Engineer: The target is a phage tail assembly chaperone protein (E, or 41 or 14) from Pseudomonadota: MADEAETTSNPKIRTVPLDTPIIRGETKIESIQLRKPGGGELRGISLVQLGQLQADALHTLIPRISIPPLTKPEAMALEADDLLACGIEIGDFLLQNRRRTAAPEQ

The starting nanobody, numbered sequentially along its chain, is: QVQLQESGGGLVQPGGSLRLSCAASGSIFGIYSEGWYRQPPGKQREWVATILDDGDTIYADSVKGRFAISRDNAKNTVYLQMNDLKPEDTAVYYCNAVKGRSSSWGQGTQVTVSS

Predicted structure:
Amino acid sequence: MADEAETTSNPKIRTVPLDTPIIRGETKIESIQLRKPGGGELRGISLVQLGQLQADALHTLIPRISIPPLTKPEAMALEADDLLACGIEIGDFLLQNRRRTAAPEQ
Amino acid sequence: QVQLQESGGGLVQPGGSLRLSCAASGSIFGIYSEGWYRQPPGKQREWVATILDDGDTIYADSVKGRFAISRDNAKNTVYLQMNDLKPEDTAVYYCNAVKGRSSSWGQGTQVTVSS
Repeated sequence: MADEAETTSNPKIRTVPLDTPIIRGETKIESIQLRKPGGGELRGISLVQLGQLQADALHTLIPRISIPPLTKPEAMALEADDLLACGIEIGDFLLQNRRRTAAPEQ
Repeated sequence: QVQLQESGGGLVQPGGSLRLSCAASGSIFGIYSEGWYRQPPGKQREWVATILDDGDTIYADSVKGRFAISRDNAKNTVYLQMNDLKPEDTAVYYCNAVKGRSSSWGQGTQVTVSS
């Protein structure tokens, strides 16, 4: 039953379906892609706050890495579930290059 | 309503350069972002470059390092400087502006990169 979306993990690009589409006149943006941020795109953003999924950090980063690029007001208007979905993918990007031995369990 | 007019397209040889312009007019106050998209022959329109409202510029990976977007606020014009052009850059290039909860598109300018 139901349409099954084909989802493939891309280490540099993630697709985030939006529960609440972004409206641009007659156009609806029903999903966005997020690019893995480079160091320059992280400028002015606390990595601690970003890892904690703090909204201010996400609102600053998302316009820089989204496709189509969102405006800052559009990023700030994302509903909580959509913002969290973006934050989860961003958090996963932050962890991609840290995979070595298992983290201490203390 | 924002009206956008592209110009500067044309035929160029591989390795060459072109500068596209996008002049905005009408209700231009409050535009949040301006950018360029392109539609290659027989393909879907794809994002190329954007200037965000804080002045930051962002680029698709396929054009990074070769294309540069800039804005002249006095003339309400956004430019796309395209260097080291390749045959795969052949497309109709569209200017886009986002204001409020709407966006405006130009009618497009053809760029052809061919020997």

Analyst: All structures and binding outcomes here are computed predictions, not measurements.

Engineer: Does Y59F, in CDR2, improve predicted recognition of the target?

Analyst: No, predicted recognition worsens. The binder's Tyr59 only grazes the target's Arg35, and phenylalanine keeps no lasting contact. The missing hydroxyl may matter, but so faint a contact explains little. Tyr59 stays.

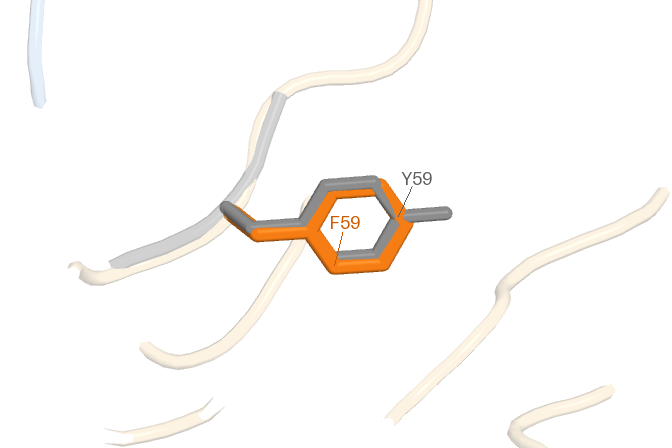
Y59F, with the old binder laid onto the new pose, the old side chain gray and the new one orange; target residues, blue in these close-ups, are too distant to appear. These views use one predicted model apiece and draw its polar contacts as dashes; the discussion ignores those that don't recur across predictions.

Engineer: Quick sanity check on Y32D, in CDR1: gain, loss, or wash?

Analyst: A predicted gain. Tyrosine and aspartate both rest against the target's Thr71 and Pro73, so the contacts alone don't explain it. A shorter side chain may fit more easily where that loop meets a helix. Y32D enters the running best.

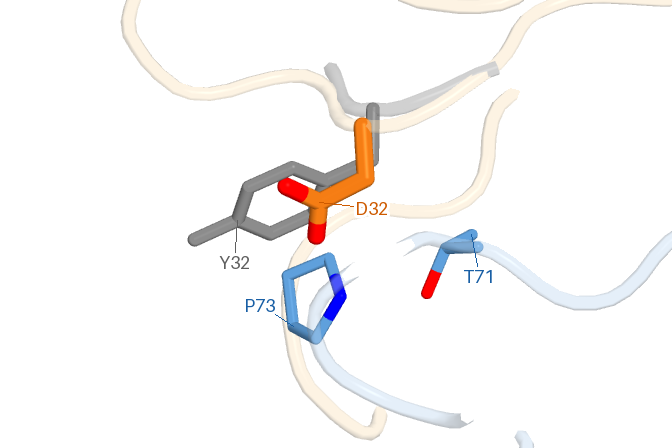
Y32D beside the target's Thr71 and Pro73.

Engineer: Is this binder improved by T50I, in CDR2?

Analyst: It appears not; modelled binding worsens. Isoleucine meets the target's Pro69 just as threonine does, but the binder's Leu52 loses its packing against the target's Pro63. Perhaps the extra bulk or the missing hydroxyl alters how CDR2 sits. Thr50 stays.

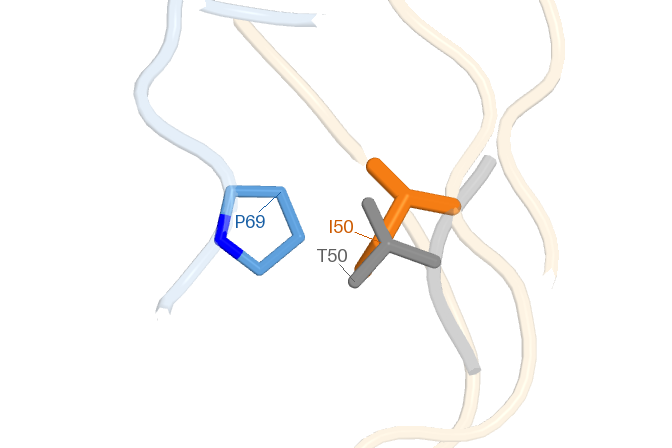
T50I beside the target's Pro69.

Engineer: I'm worried F29S, in CDR1, might wreck binding. Should I be?

Analyst: No, it seems to leave predicted binding alone. Neither side chain keeps contact with the target, which probably explains why removing a whole aromatic ring matters so little. The running best keeps Phe29.

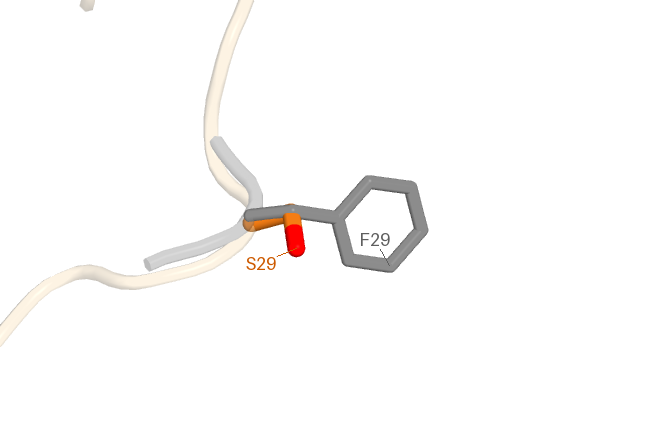
F29S, with no target residue near enough to draw.

Engineer: Is the S102N variant, in CDR3, worth synthesizing if my goal is tighter binding?

Analyst: Probably not; predicted binding looks unchanged. The binder's Ser102 brushes the target's Gly25, and asparagine brushes Arg24 as well. These glancing contacts apparently add little, so Ser102 stays.

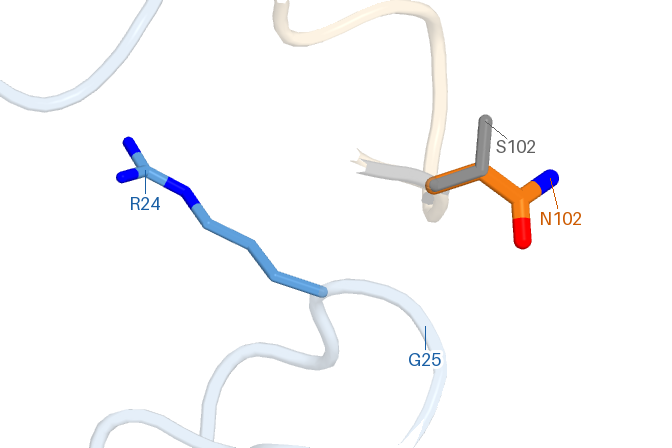
S102N near the target's Arg24 and Gly25.

Engineer: Do I58W in CDR2 and R101F in CDR3 together improve predicted recognition?

Analyst: No, predicted recognition worsens sharply. The binder's Ile58 lies against the target's Arg64 and Pro69. Tryptophan keeps Pro69 but trades Arg64 for Arg35, and the binder's Asp56 loses its salt bridge to Arg64.

Meanwhile, the binder's Arg101 rests on the target's Ile23 and makes a backbone-to-backbone hydrogen bond with Gly25. Phenylalanine gives these up for the target's Pro73, Glu74 and Ala77. Either disruption could be costly, and this trial can't separate them. Neither mutation is kept.

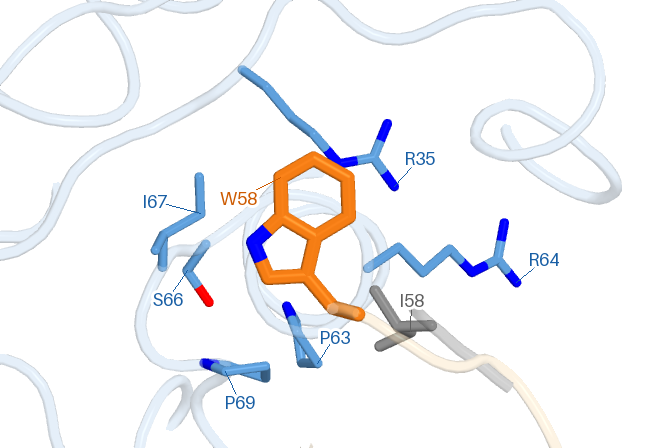
I58W among the target's Arg35, Pro63, Arg64, Ser66, Ile67 and Pro69.

Engineer: What about D32G: gain, loss, or wash?

Analyst: A predicted wash. Glycine gives up the aspartate's contacts with the target's Thr71 and Pro73, while the binder's Leu52 gains one with the target's Arg64. This suggests that the earlier gain owes more to removing tyrosine than to adding a negative charge. Asp32 stays.

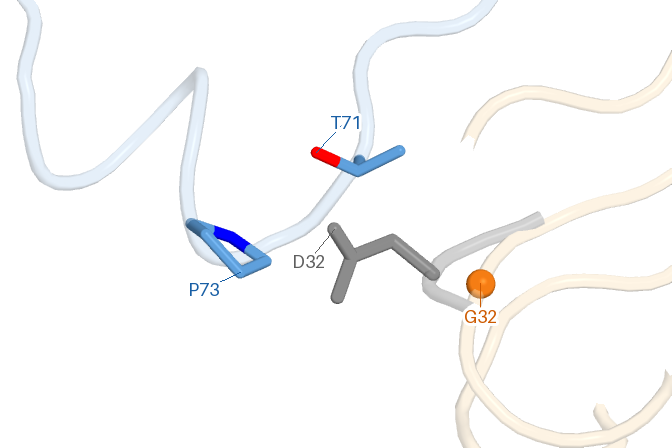
D32G near the target's Thr71 and Pro73.

Engineer: Is the binder improved by G100K, in CDR3?

Analyst: It appears not; the prediction hardly moves. The binder's Gly100 skims the target's Glu74, but lysine finds no lasting contact there. Opposite charges near each other don't guarantee a salt bridge. Gly100 stays.

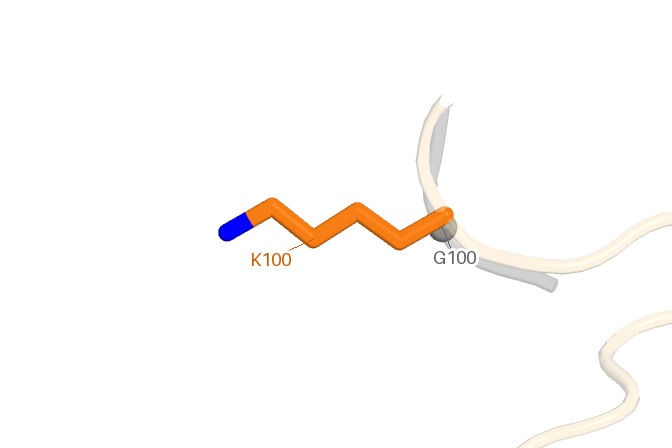
G100K, with no target residue within drawing range.

Engineer: Should I worry that D32M might wreck binding?

Analyst: Yes, binding is predicted to worsen greatly. Methionine touches the same target residues, Thr71 and Pro73, so the contacts don't reveal why. Aspartate and glycine both fare better here than tyrosine or methionine, which suggests that this spot suits a small residue. Asp32 stays.

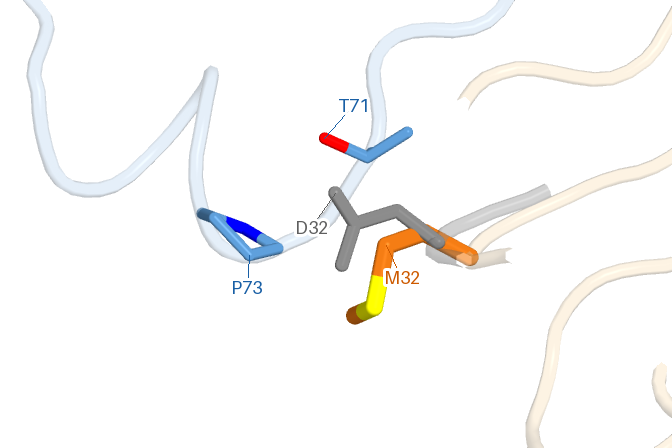
D32M against the target's Thr71 and Pro73.

Engineer: For tighter binding, is S103Q, in CDR3, worth synthesizing?

Analyst: Yes, likely worth it; predicted binding improves. Like serine, glutamine lies against the target's Arg24, and it adds a hydrogen bond to Thr27. Its longer polar side chain plausibly supplies the reach. The gain comes even though the binder's Leu52 loses its packing with the target's Pro63. S103Q joins Y32D in the running best.

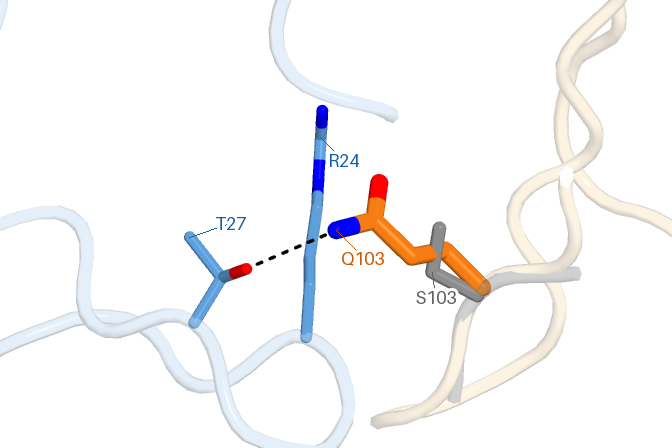
S103Q with the target's Arg24 and Thr27.

Engineer: Does pairing D56E with I58D, both in CDR2, improve predicted recognition?

Analyst: No, predicted recognition is far worse, and the variant has no reliable placement on the target. In the running best, Asp56 forms salt bridges with the target's Arg43 and Arg64, while Ile58 lies against Arg64 and Pro69. Glutamate's extra length could misalign the bridges, or aspartate at 58 could be a poor substitute for nonpolar packing. Neither mutation is tested alone, and both are dropped.

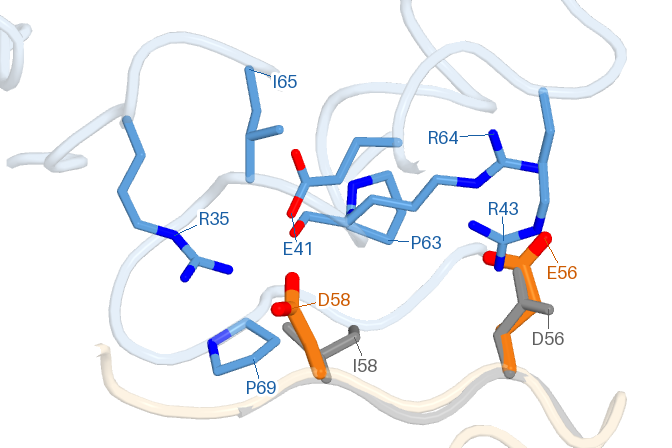
I58D and D56E laid onto the earlier design's pose, near the target's Arg35, Glu41, Arg43, Pro63, Arg64, Ile65 and Pro69.

Engineer: Quick check on S102H: gain, loss, or wash?

Analyst: A wash in the predictions. Serine and histidine both make only passing contact with the target's Arg24 and Gly25. Together with the asparagine result, this suggests a tolerant position at the edge of the interface. Ser102 stays.

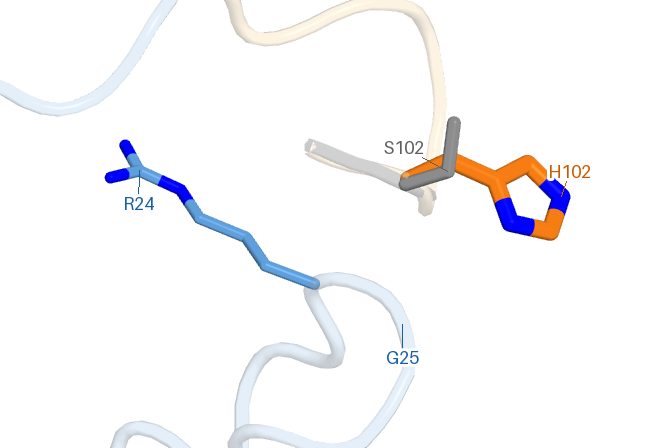
S102H near the target's Arg24 and Gly25.

Engineer: Is this binder improved by E34M in CDR1 together with L52F in CDR2?

Analyst: It appears so; modelled binding improves. The binder's Leu52 only grazes the target's Pro63 and Leu70, whereas phenylalanine settles against Pro63. Aromatic rings often pair well with proline. Position 34 has no lasting target contact before or after, and the binder's Tyr59 loses a backbone hydrogen bond to the target's Arg35.

The new packing is a plausible cause, but Met34 could help indirectly, so neither mutation gets sole credit. Both enter the running best.

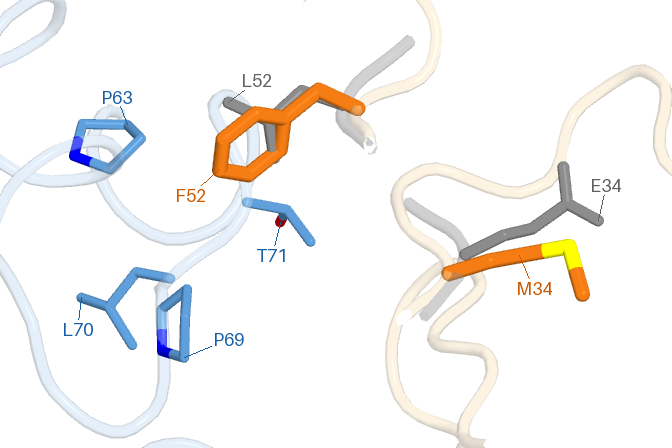
L52F and E34M with the target's Pro63, Pro69, Leu70 and Thr71.

Engineer: I'm worried T50K might wreck binding. Should I be?

Analyst: Yes, binding is predicted to be much worse, and no trustworthy arrangement of the complex emerges. The binder's Thr50 sits against the target's Pro69, where a long, charged lysine is probably hard to accommodate. Isoleucine also fares worse, so this position seems to have little room for growth. Thr50 stays.

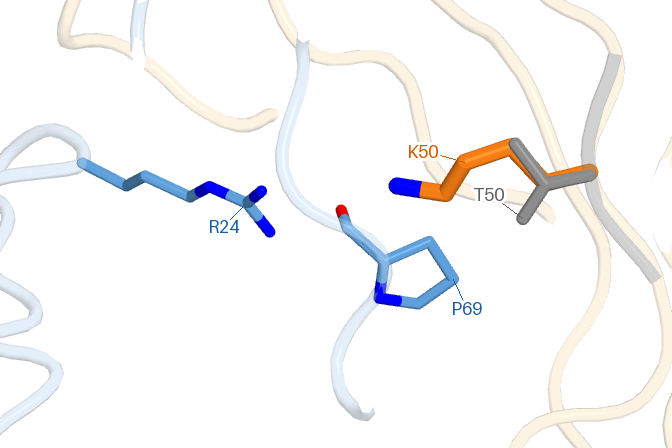
T50K laid onto the earlier design's pose, near the target's Arg24 and Pro69.

Engineer: Is R101D worth synthesizing if I want tighter binding?

Analyst: No, it is predicted to bind far worse. Aspartate forms a salt bridge with the target's Arg64, but the binder shifts position and loses Arg101's contacts with the target's Ile23 and Gly25. The binder's Thr50 also leaves the target's Pro69, and its Asp61 loses a salt bridge to the target's Arg35. The new charge pair apparently can't repay those losses. Arg101 stays.

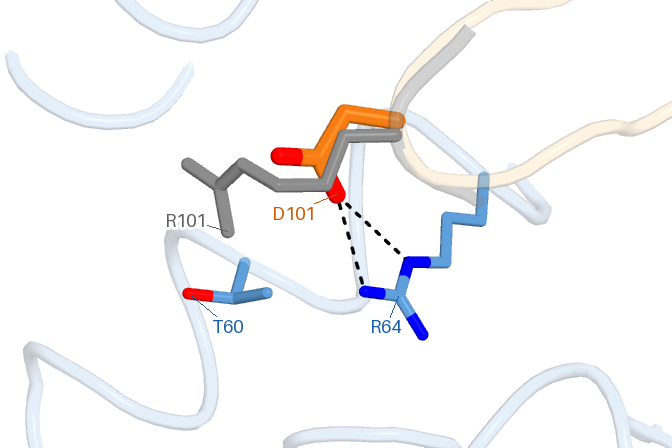
R101D, with the old binder laid onto the new pose, near the target's Thr60 and Arg64.

Engineer: Does V98K, in CDR3, improve predicted recognition?

Analyst: No, predicted recognition falls steeply. Lysine keeps valine's contacts with the target's Arg24 and Thr71, but brings a positive charge close to that arginine. The binder also loses Gln103's hydrogen bond to the target's Thr27 and Asp61's salt bridge to the target's Arg35. Repulsion and added length may both unsettle the fit. Val98 stays.

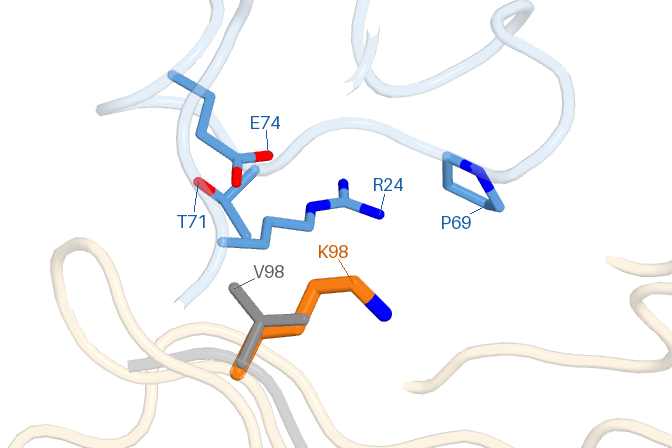
V98K among the target's Arg24, Pro69, Thr71 and Glu74.

Engineer: Which design comes out best overall?

Analyst: The one carrying Y32D, E34M, L52F and S103Q. It is predicted to bind far better than the starting nanobody, with a confidently modelled interface. Its sequence is: QVQLQESGGGLVQPGGSLRLSCAASGSIFGIDSMGWYRQPPGKQREWVATIFDDGDTIYADSVKGRFAISRDNAKNTVYLQMNDLKPEDTAVYYCNAVKGRSQSWGQGTQVTVSS

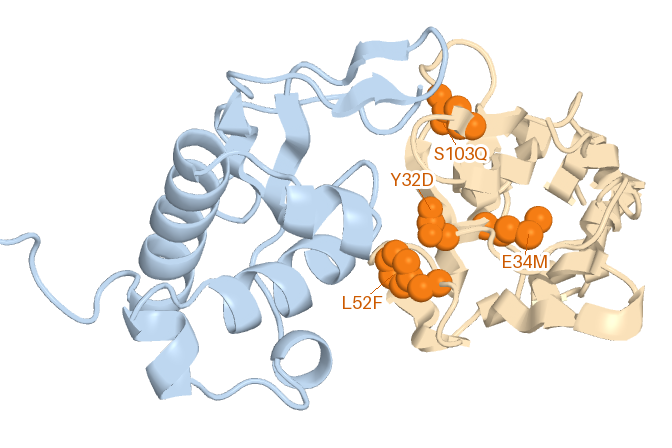
The whole final complex, with the target pale blue, the binder pale orange and the side chains that differ from the start as orange spheres.

Engineer: So what does this target want from a binder?

Analyst: The predictions favor close packing along the target's proline-rich stretch. The binder's Trp47 covers Ile67 and Pro69, its compact Thr50 meets Pro69, and its Ile58 lies against Arg64 and Pro69. They also favor Phe52 against the target's Pro63, at least alongside Met34, and a small residue at binder position 32, facing Thr71 and Pro73.

Charge pairs border that packing. The binder's Asp56 pairs with the target's Arg43 and Arg64, and its Asp61 with Arg35. The binder's Lys64 pairs with the target's Glu41, despite lying near the like-charged Arg35. Trp47, Asp61 and Lys64 are never varied, so their roles rest on modelled contacts alone.

In CDR3, the predictions favor a compact, uncharged Val98 against the target's Arg24 and Thr71, Arg101 against Ile23 with its backbone bonded to Gly25, and a polar Gln103 reaching Thr27. The mutations tried at binder positions 29, 100 and 102 make little predicted difference.

They disfavor bulk at binder positions 32 and 50, phenylalanine at 59, lysine at 98 and aspartate at 101, as well as the pairs I58W with R101F and D56E with I58D. Although the target presents several arginines, the predictions favor keeping the existing fit over simply adding negative charge.